The target is the NLP/P60 protein from Eubacteriales.

Target sequence: MITKYDEDKLNSLVENFRYARFRHNGRSLEEGLDCLGFLILVYKEFGIDLPSGDGFDVKSNWYRYDPERYLRGLQSLDGESVPFESLQTLDLVYFAINRGVVTHTGIMINSNEFAHVMLTRGFKISSIHGYWKVKFRGGIRLVT

Starting minibinder: SKEEEVEDIREEIVLFAWMYGPQFLELAKEYGEKVVAAGLTEEEAVEAAKKFKAYLREKAAQQ

Structure prediction before any mutation:
Amino acid sequence: MITKYDEDKLNSLVENFRYARFRHNGRSLEEGLDCLGFLILVYKEFGIDLPSGDGFDVKSNWYRYDPERYLRGLQSLDGESVPFESLQTLDLVYFAINRGVVTHTGIMINSNEFAHVMLTRGFKISSIHGYWKVKFRGGIRLVT
Amino acid sequence: SKEEEVEDIREEIVLFAWMYGPQFLELAKEYGEKVVAAGLTEEEAVEAAKKFKAYLREKAAQQ
Repeated sequence: MITKYDEDKLNSLVENFRYARFRHNGRSLEEGLDCLGFLILVYKEFGIDLPSGDGFDVKSNWYRYDPERYLRGLQSLDGESVPFESLQTLDLVYFAINRGVVTHTGIMINSNEFAHVMLTRGFKISSIHGYWKVKFRGGIRLVT
Repeated sequence: SKEEEVEDIREEIVLFAWMYGPQFLELAKEYGEKVVAAGLTEEEAVEAAKKFKAYLREKAAQQ
């Protein structure tokens, strides 16, 4: 069950990423993060070690050779699938932006909004409704 | 907002190019900037993005 403490901890934590810049396969705030690198750093503070460097790193032209790369990595995580209507704080969300290919991830900070690092805009908090609901492909509950 | 929706489409354009290779990023960034600057509606921006993606797929297939 998600507590008020967990919500406060997460919201305080993600604020540290306000000026995060995008970097392909980036895994540090100082050098830059991609969408997965952001989640790796955040979930670590909740005792969850997402794969890094061996499970989620991709080549820059990965779509041409292995379009299922991100989805395969996400499906290997030890968590429960969460339908859109059941999303809550700390749930991982993932999206298919282009042609049904999963290319983007984020973390719910409440039942309506998620935090993520975007390629051109960097760190953002976005509504899960509207545009992102159309792109939504699944949620994963990693924190129990 | 409607401006954020067009910005999301710009992001899609650049992300699509990045997925195919870094040599396409500059072209995609320039195209995305034009889409935002043109004051397009969301529907018009979606159509512009479709045209760019089709063009890029053809360019990438030649490599």

Every structure and outcome here is a computed prediction, not a laboratory measurement.

The starting minibinder is the template, the design each candidate is built on and compared with. The first change is R57→D, in the binder's third helix, and predicted binding is weaker. R57 lies close to the target's R99, another positive charge, so an aspartate could in principle turn repulsion into attraction. However, the candidate has no reliable bound structure, which leaves the loss unexplained.

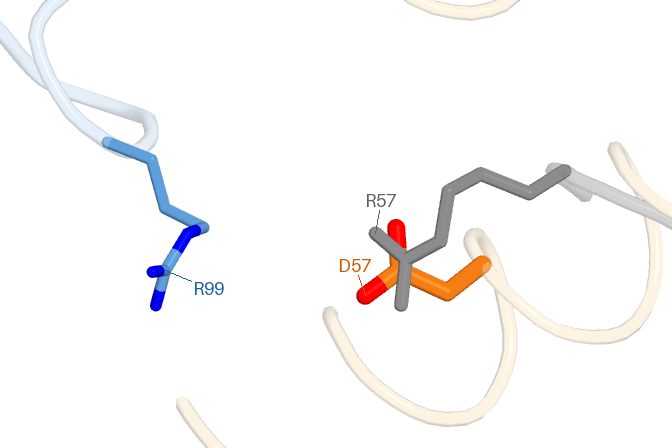
R57→D near the target's R99, with the old side chain in gray, the new one in orange and target residues in blue. These views use one predicted model apiece and draw its polar contacts as dashes; only those that persist from model to model count as bonds in the text.

E7→L, in the binder's first helix, leaves predicted binding about the same. The glutamate only grazes the target's R121, so there may be little to lose by replacing it. Where the leucine would sit is uncertain, and the template keeps E7.

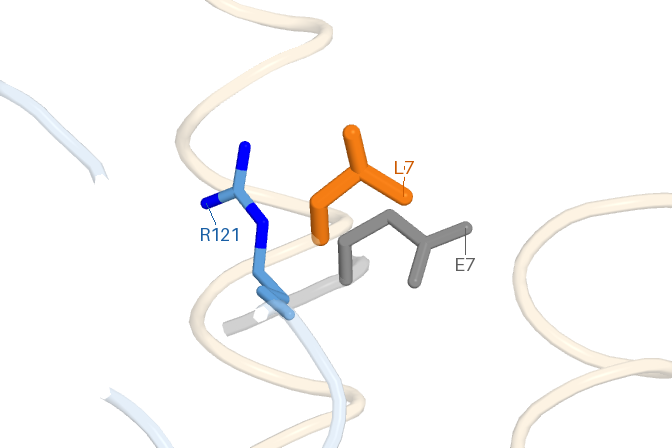
E7→L beside the target's R121.

One turn along that helix, E11→H gives a predicted loss. E11 rests against the target's M118 and L119, and it hydrogen-bonds to the backbone of L119 and T120 and to the T120 side chain. The histidine candidate cannot be placed with confidence. A carboxylate can accept several hydrogen bonds at once, an arrangement that a histidine ring probably cannot copy.

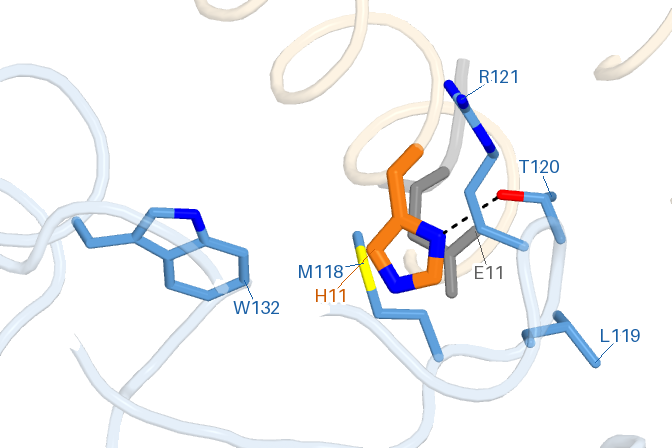
E11→H with the target's M118, L119, T120 and R121.

With E11→L, predicted binding is also weaker. Leucine could offer a nonpolar surface to the target's M118 and L119, but its side chain forms no hydrogen bonds, and no dependable complex emerges. Together, these substitutions suggest that this target loop needs the glutamate's polar tip.

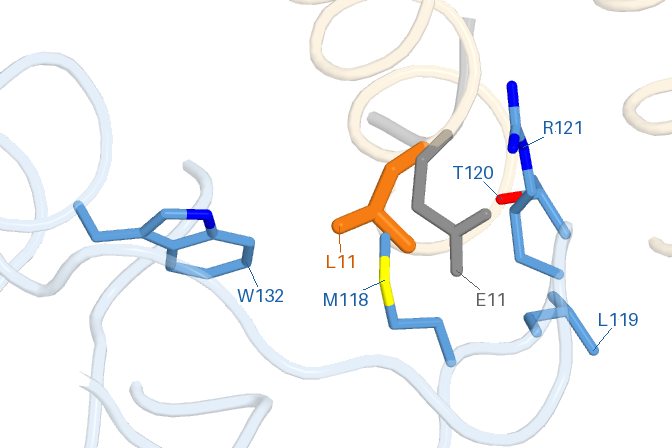
E11→L at the target loop running from M118 to R121.

The neighboring change E12→Q brings a predicted loss. In the template, E12 lies against the target's I97, hydrogen-bonds to its Y131 and forms a salt bridge with its K135. Glutamine has nearly the same shape but no charge, so losing the attraction to K135 is a plausible cause, although the new structure is too uncertain to confirm it.

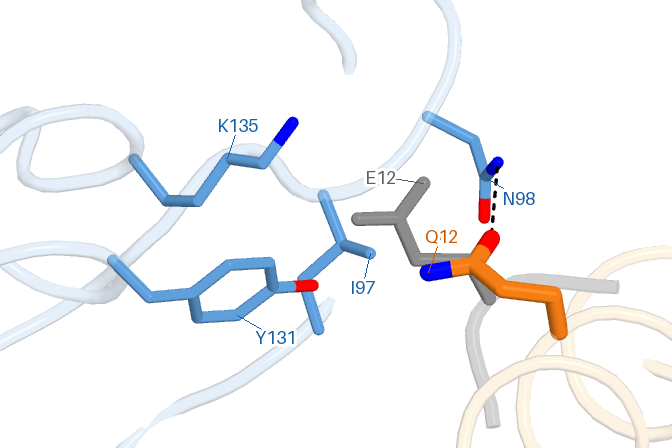
E12→Q among the target's I97, N98, Y131 and K135.

F16→L, farther along the first helix, weakens predicted binding. The phenylalanine leans on N98 in a target loop. Leucine is also hydrophobic, but it is smaller and lacks a flat ring, so it may cover that residue less well. Its own contacts are unresolved.

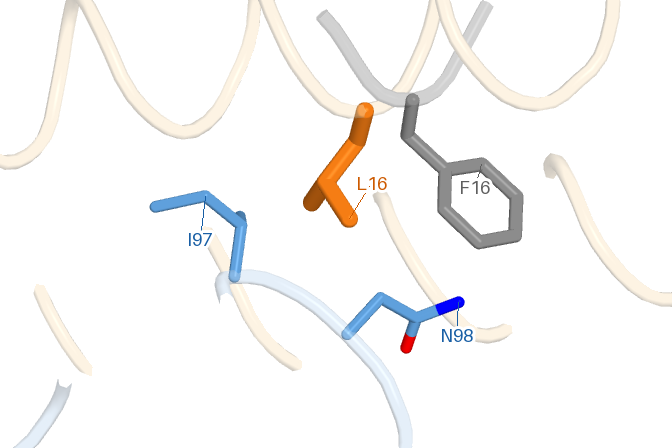
F16→L next to the target's I97 and N98.

For D8→M, the result is a predicted loss. D8 makes a salt bridge with the target's R121 and touches its Y131. The methionine candidate settles into no trustworthy position, perhaps because a long, neutral side chain cannot replace a short acid beside the arginine. The template is still the starting design.

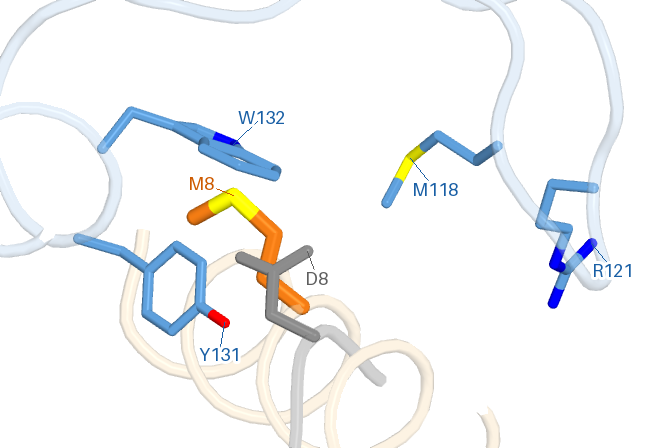
D8→M with the target's M118, R121, Y131 and W132.

Near the start of the first helix, E5→F makes predicted binding stronger. The glutamate has no lasting contact with the target, whereas phenylalanine sits against the target's Y131. Nearby, the binder's D8 now touches and hydrogen-bonds to the target's W132. Farther along, the binder's L15 loses contact with the target's L119, and binder residues W18 and M19 leave the target's W62. The pairing of aromatic rings and the better engaged D8 seem to outweigh those losses. This candidate becomes the template.

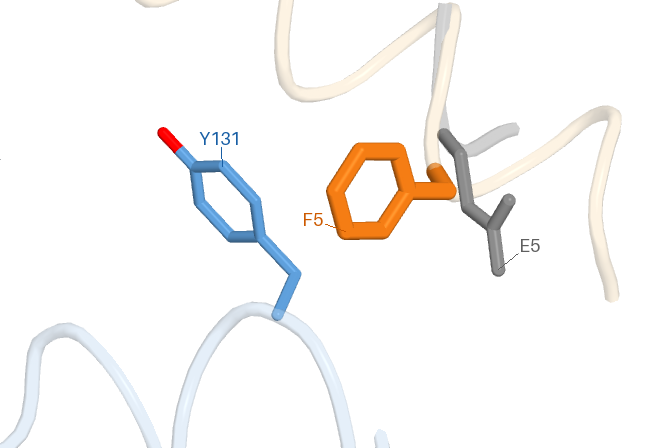
E5→F beside the target's Y131.

Changing the same position again, F5→R, produces a predicted loss. Arginine finds no stable partner, so the contact with the target's Y131 disappears. The binder's D8 also lets go of the target's W132, and its E11 no longer rests on the target's T120. Binder residues L15 and W18 gain contacts, apparently without compensating. Neither charged residue tried here engages Y131, which suggests a preference for a nonpolar surface, and F5 stays.

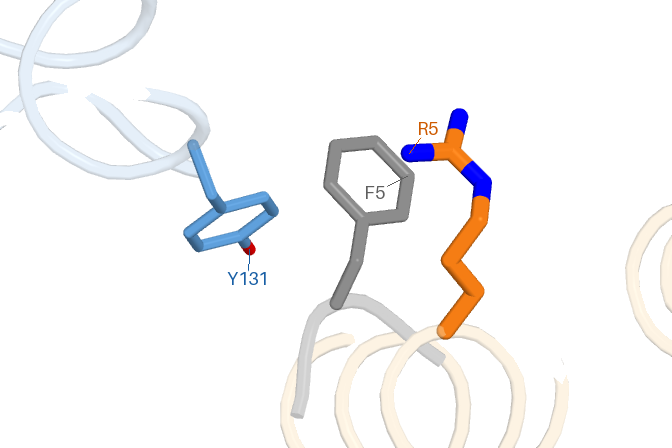
F5→R beside the target's Y131.

E7→L, now made on the template containing F5, yields a predicted gain. Where the glutamate only brushes the target's R121, leucine packs against it, which is reasonable because arginine has a hydrocarbon stem as well as a charged tip. The binder's E4 gains a salt bridge to that same arginine, and its M19 reaches the target's N98. The identical change was neutral earlier, so F5 may seat this end of the helix in a way that makes leucine useful. The template now carries F5 and L7.

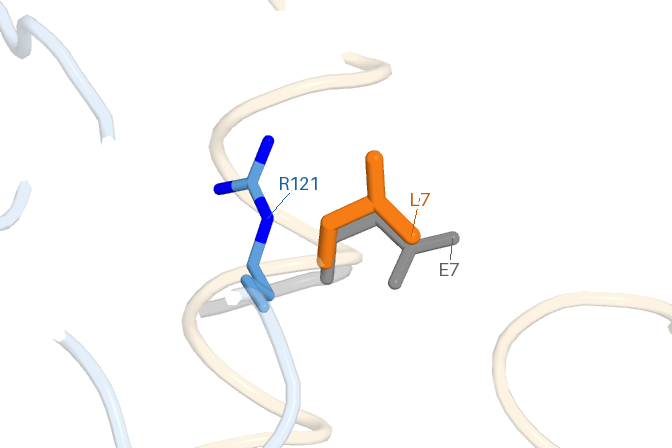
E7→L with the target's R121.

E12→Y makes predicted binding much weaker. In this template, E12 touches the target's I97, has a backbone hydrogen bond with its N98, and keeps the bonds to its Y131 and K135. Tyrosine removes the charge and adds a bulky ring that may not fit among them. No reliable bound arrangement is found.

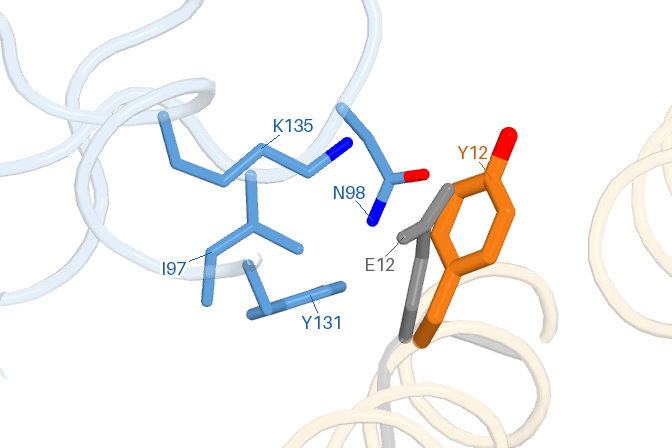
E12→Y laid onto the template's pose, with the target's I97, N98, Y131 and K135.

The candidate with D8→V shows a predicted loss. Valine still lies against the target's Y131 and W132, but gives up the salt bridge to R121 and the hydrogen bond to W132. The binder's E4 and L7 also lose that arginine, and its I9 loses the target's Y131, while its R10 picks up the target's T120. The aspartate may therefore help hold R121 where other binder residues can use it.

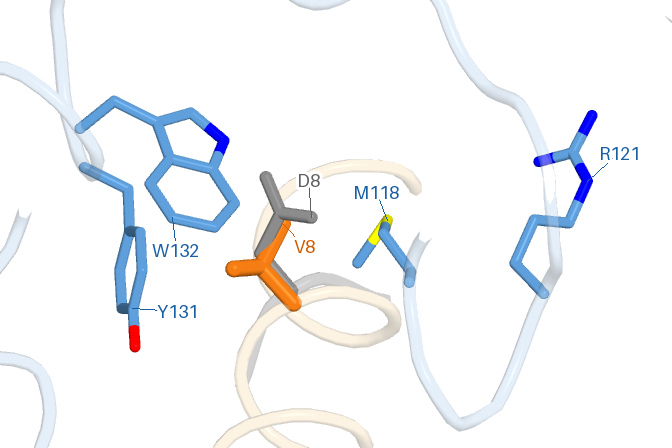
D8→V among the target's M118, R121, Y131 and W132.

A large predicted loss follows E12→M. Methionine is flexible and could plausibly rest on the target's I97, but it cannot replace the glutamate's polar bonds to the target's Y131 and K135. Its placement is uncertain, yet a slender side chain faring so poorly suggests that bulk is not the only problem at this position.

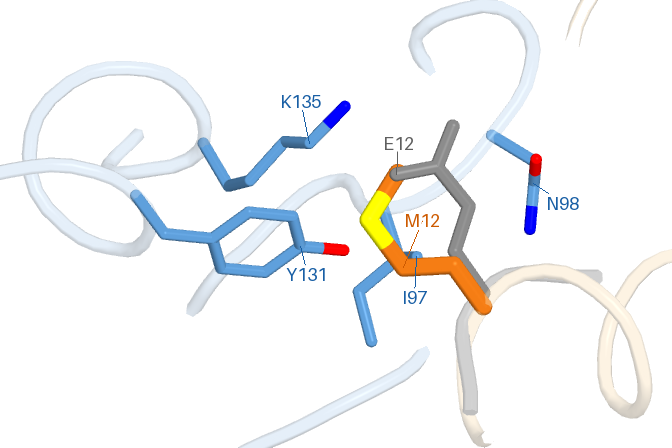
E12→M overlaid on the template's pose, with the target's I97, N98, Y131 and K135.

D8→E lengthens the side chain by one carbon, and predicted binding is much weaker. Glutamate keeps the aspartate's interactions with the target's R121, Y131 and W132. Elsewhere, the binder's I9 loses the target's Y131, and its W18 loses the target's S60. The extra length may nudge the helix, but the contacts do not account for so large a loss. D8 remains in the template.

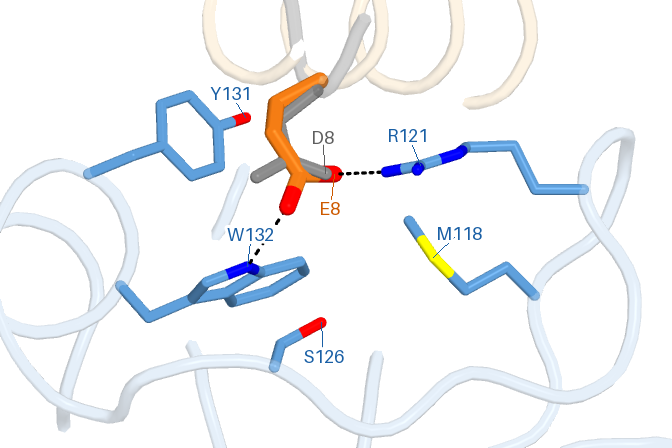
D8→E with the target's M118, R121, S126, Y131 and W132.

In the loop just after the binder's first helix, G21→H gives a large predicted gain. Glycine makes no consistent contact, and histidine itself only skims the target's R64 and R99. The clearer difference is at the binder's Y20, which gains a backbone hydrogen bond with R64 and settles against R99. Meanwhile, the binder's W18 and M19 part from the target's S60 and N98, respectively. Histidine allows less backbone freedom than glycine, so it may steady the loop and position Y20. H21 joins the template.

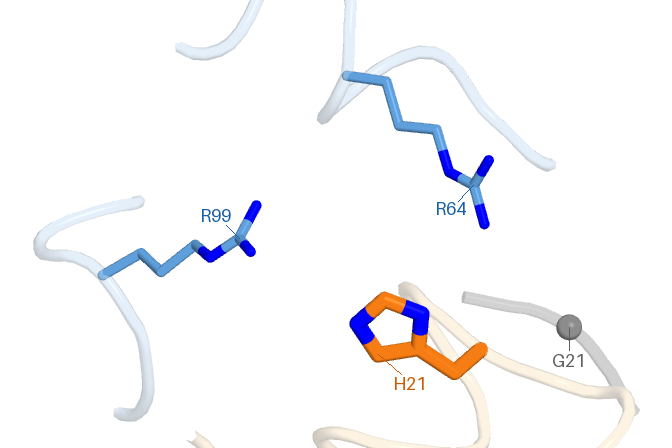
G21→H near the target's R64 and R99, with the old binder laid onto the new pose.

With E12→V, predicted binding becomes much weaker. Valine is short, branched and nonpolar, so it cannot reproduce the glutamate's bonds to the target's Y131 and K135, and it is also less suited to a helix. The complex is not predicted with confidence. As with the other replacements of E12, the missing negative charge is the likeliest shared cause, and the template is retained.

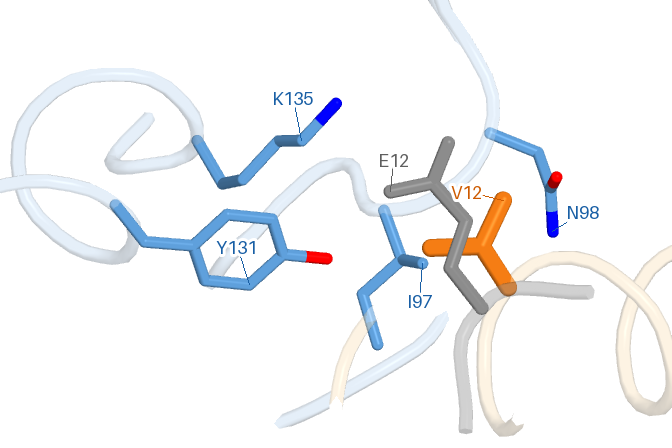
E12→V among the target's I97, N98, Y131 and K135.

The best design combines E5→F, E7→L and G21→H. Its predicted binding is much stronger than that of the starting design, and its interface is modelled with confidence.

Final sequence: SKEEFVLDIREEIVLFAWMYHPQFLELAKEYGEKVVAAGLTEEEAVEAAKKFKAYLREKAAQQ

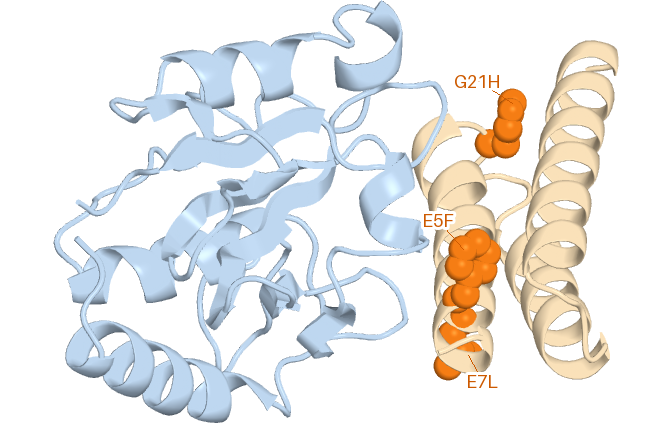
The whole final complex, with the target in pale blue, the binder in pale orange and the side chains that differ from the start as orange spheres.

Against this target, the predictions favor a binder whose first helix presents precisely placed acids. These are a short aspartate at position 8 for the target's R121 and W132, a glutamate at 11 for the target's backbone from L119 to R121, and a glutamate at 12 for the target's Y131 and K135. Around them, the predictions favor nonpolar side chains: phenylalanine at 5 against the target's Y131, leucine at 7 against its R121 once F5 is present, and phenylalanine at 16 against its N98 and R99.

The binder's V14, L15, W18, M19 and Y20 extend the modelled interface, though no candidate tests them, and histidine is strongly preferred to glycine at position 21. The changes to avoid are neutral replacements for those acids, especially E12, a longer acid at 8, a charged residue at 5, leucine at 16 and aspartate at 57.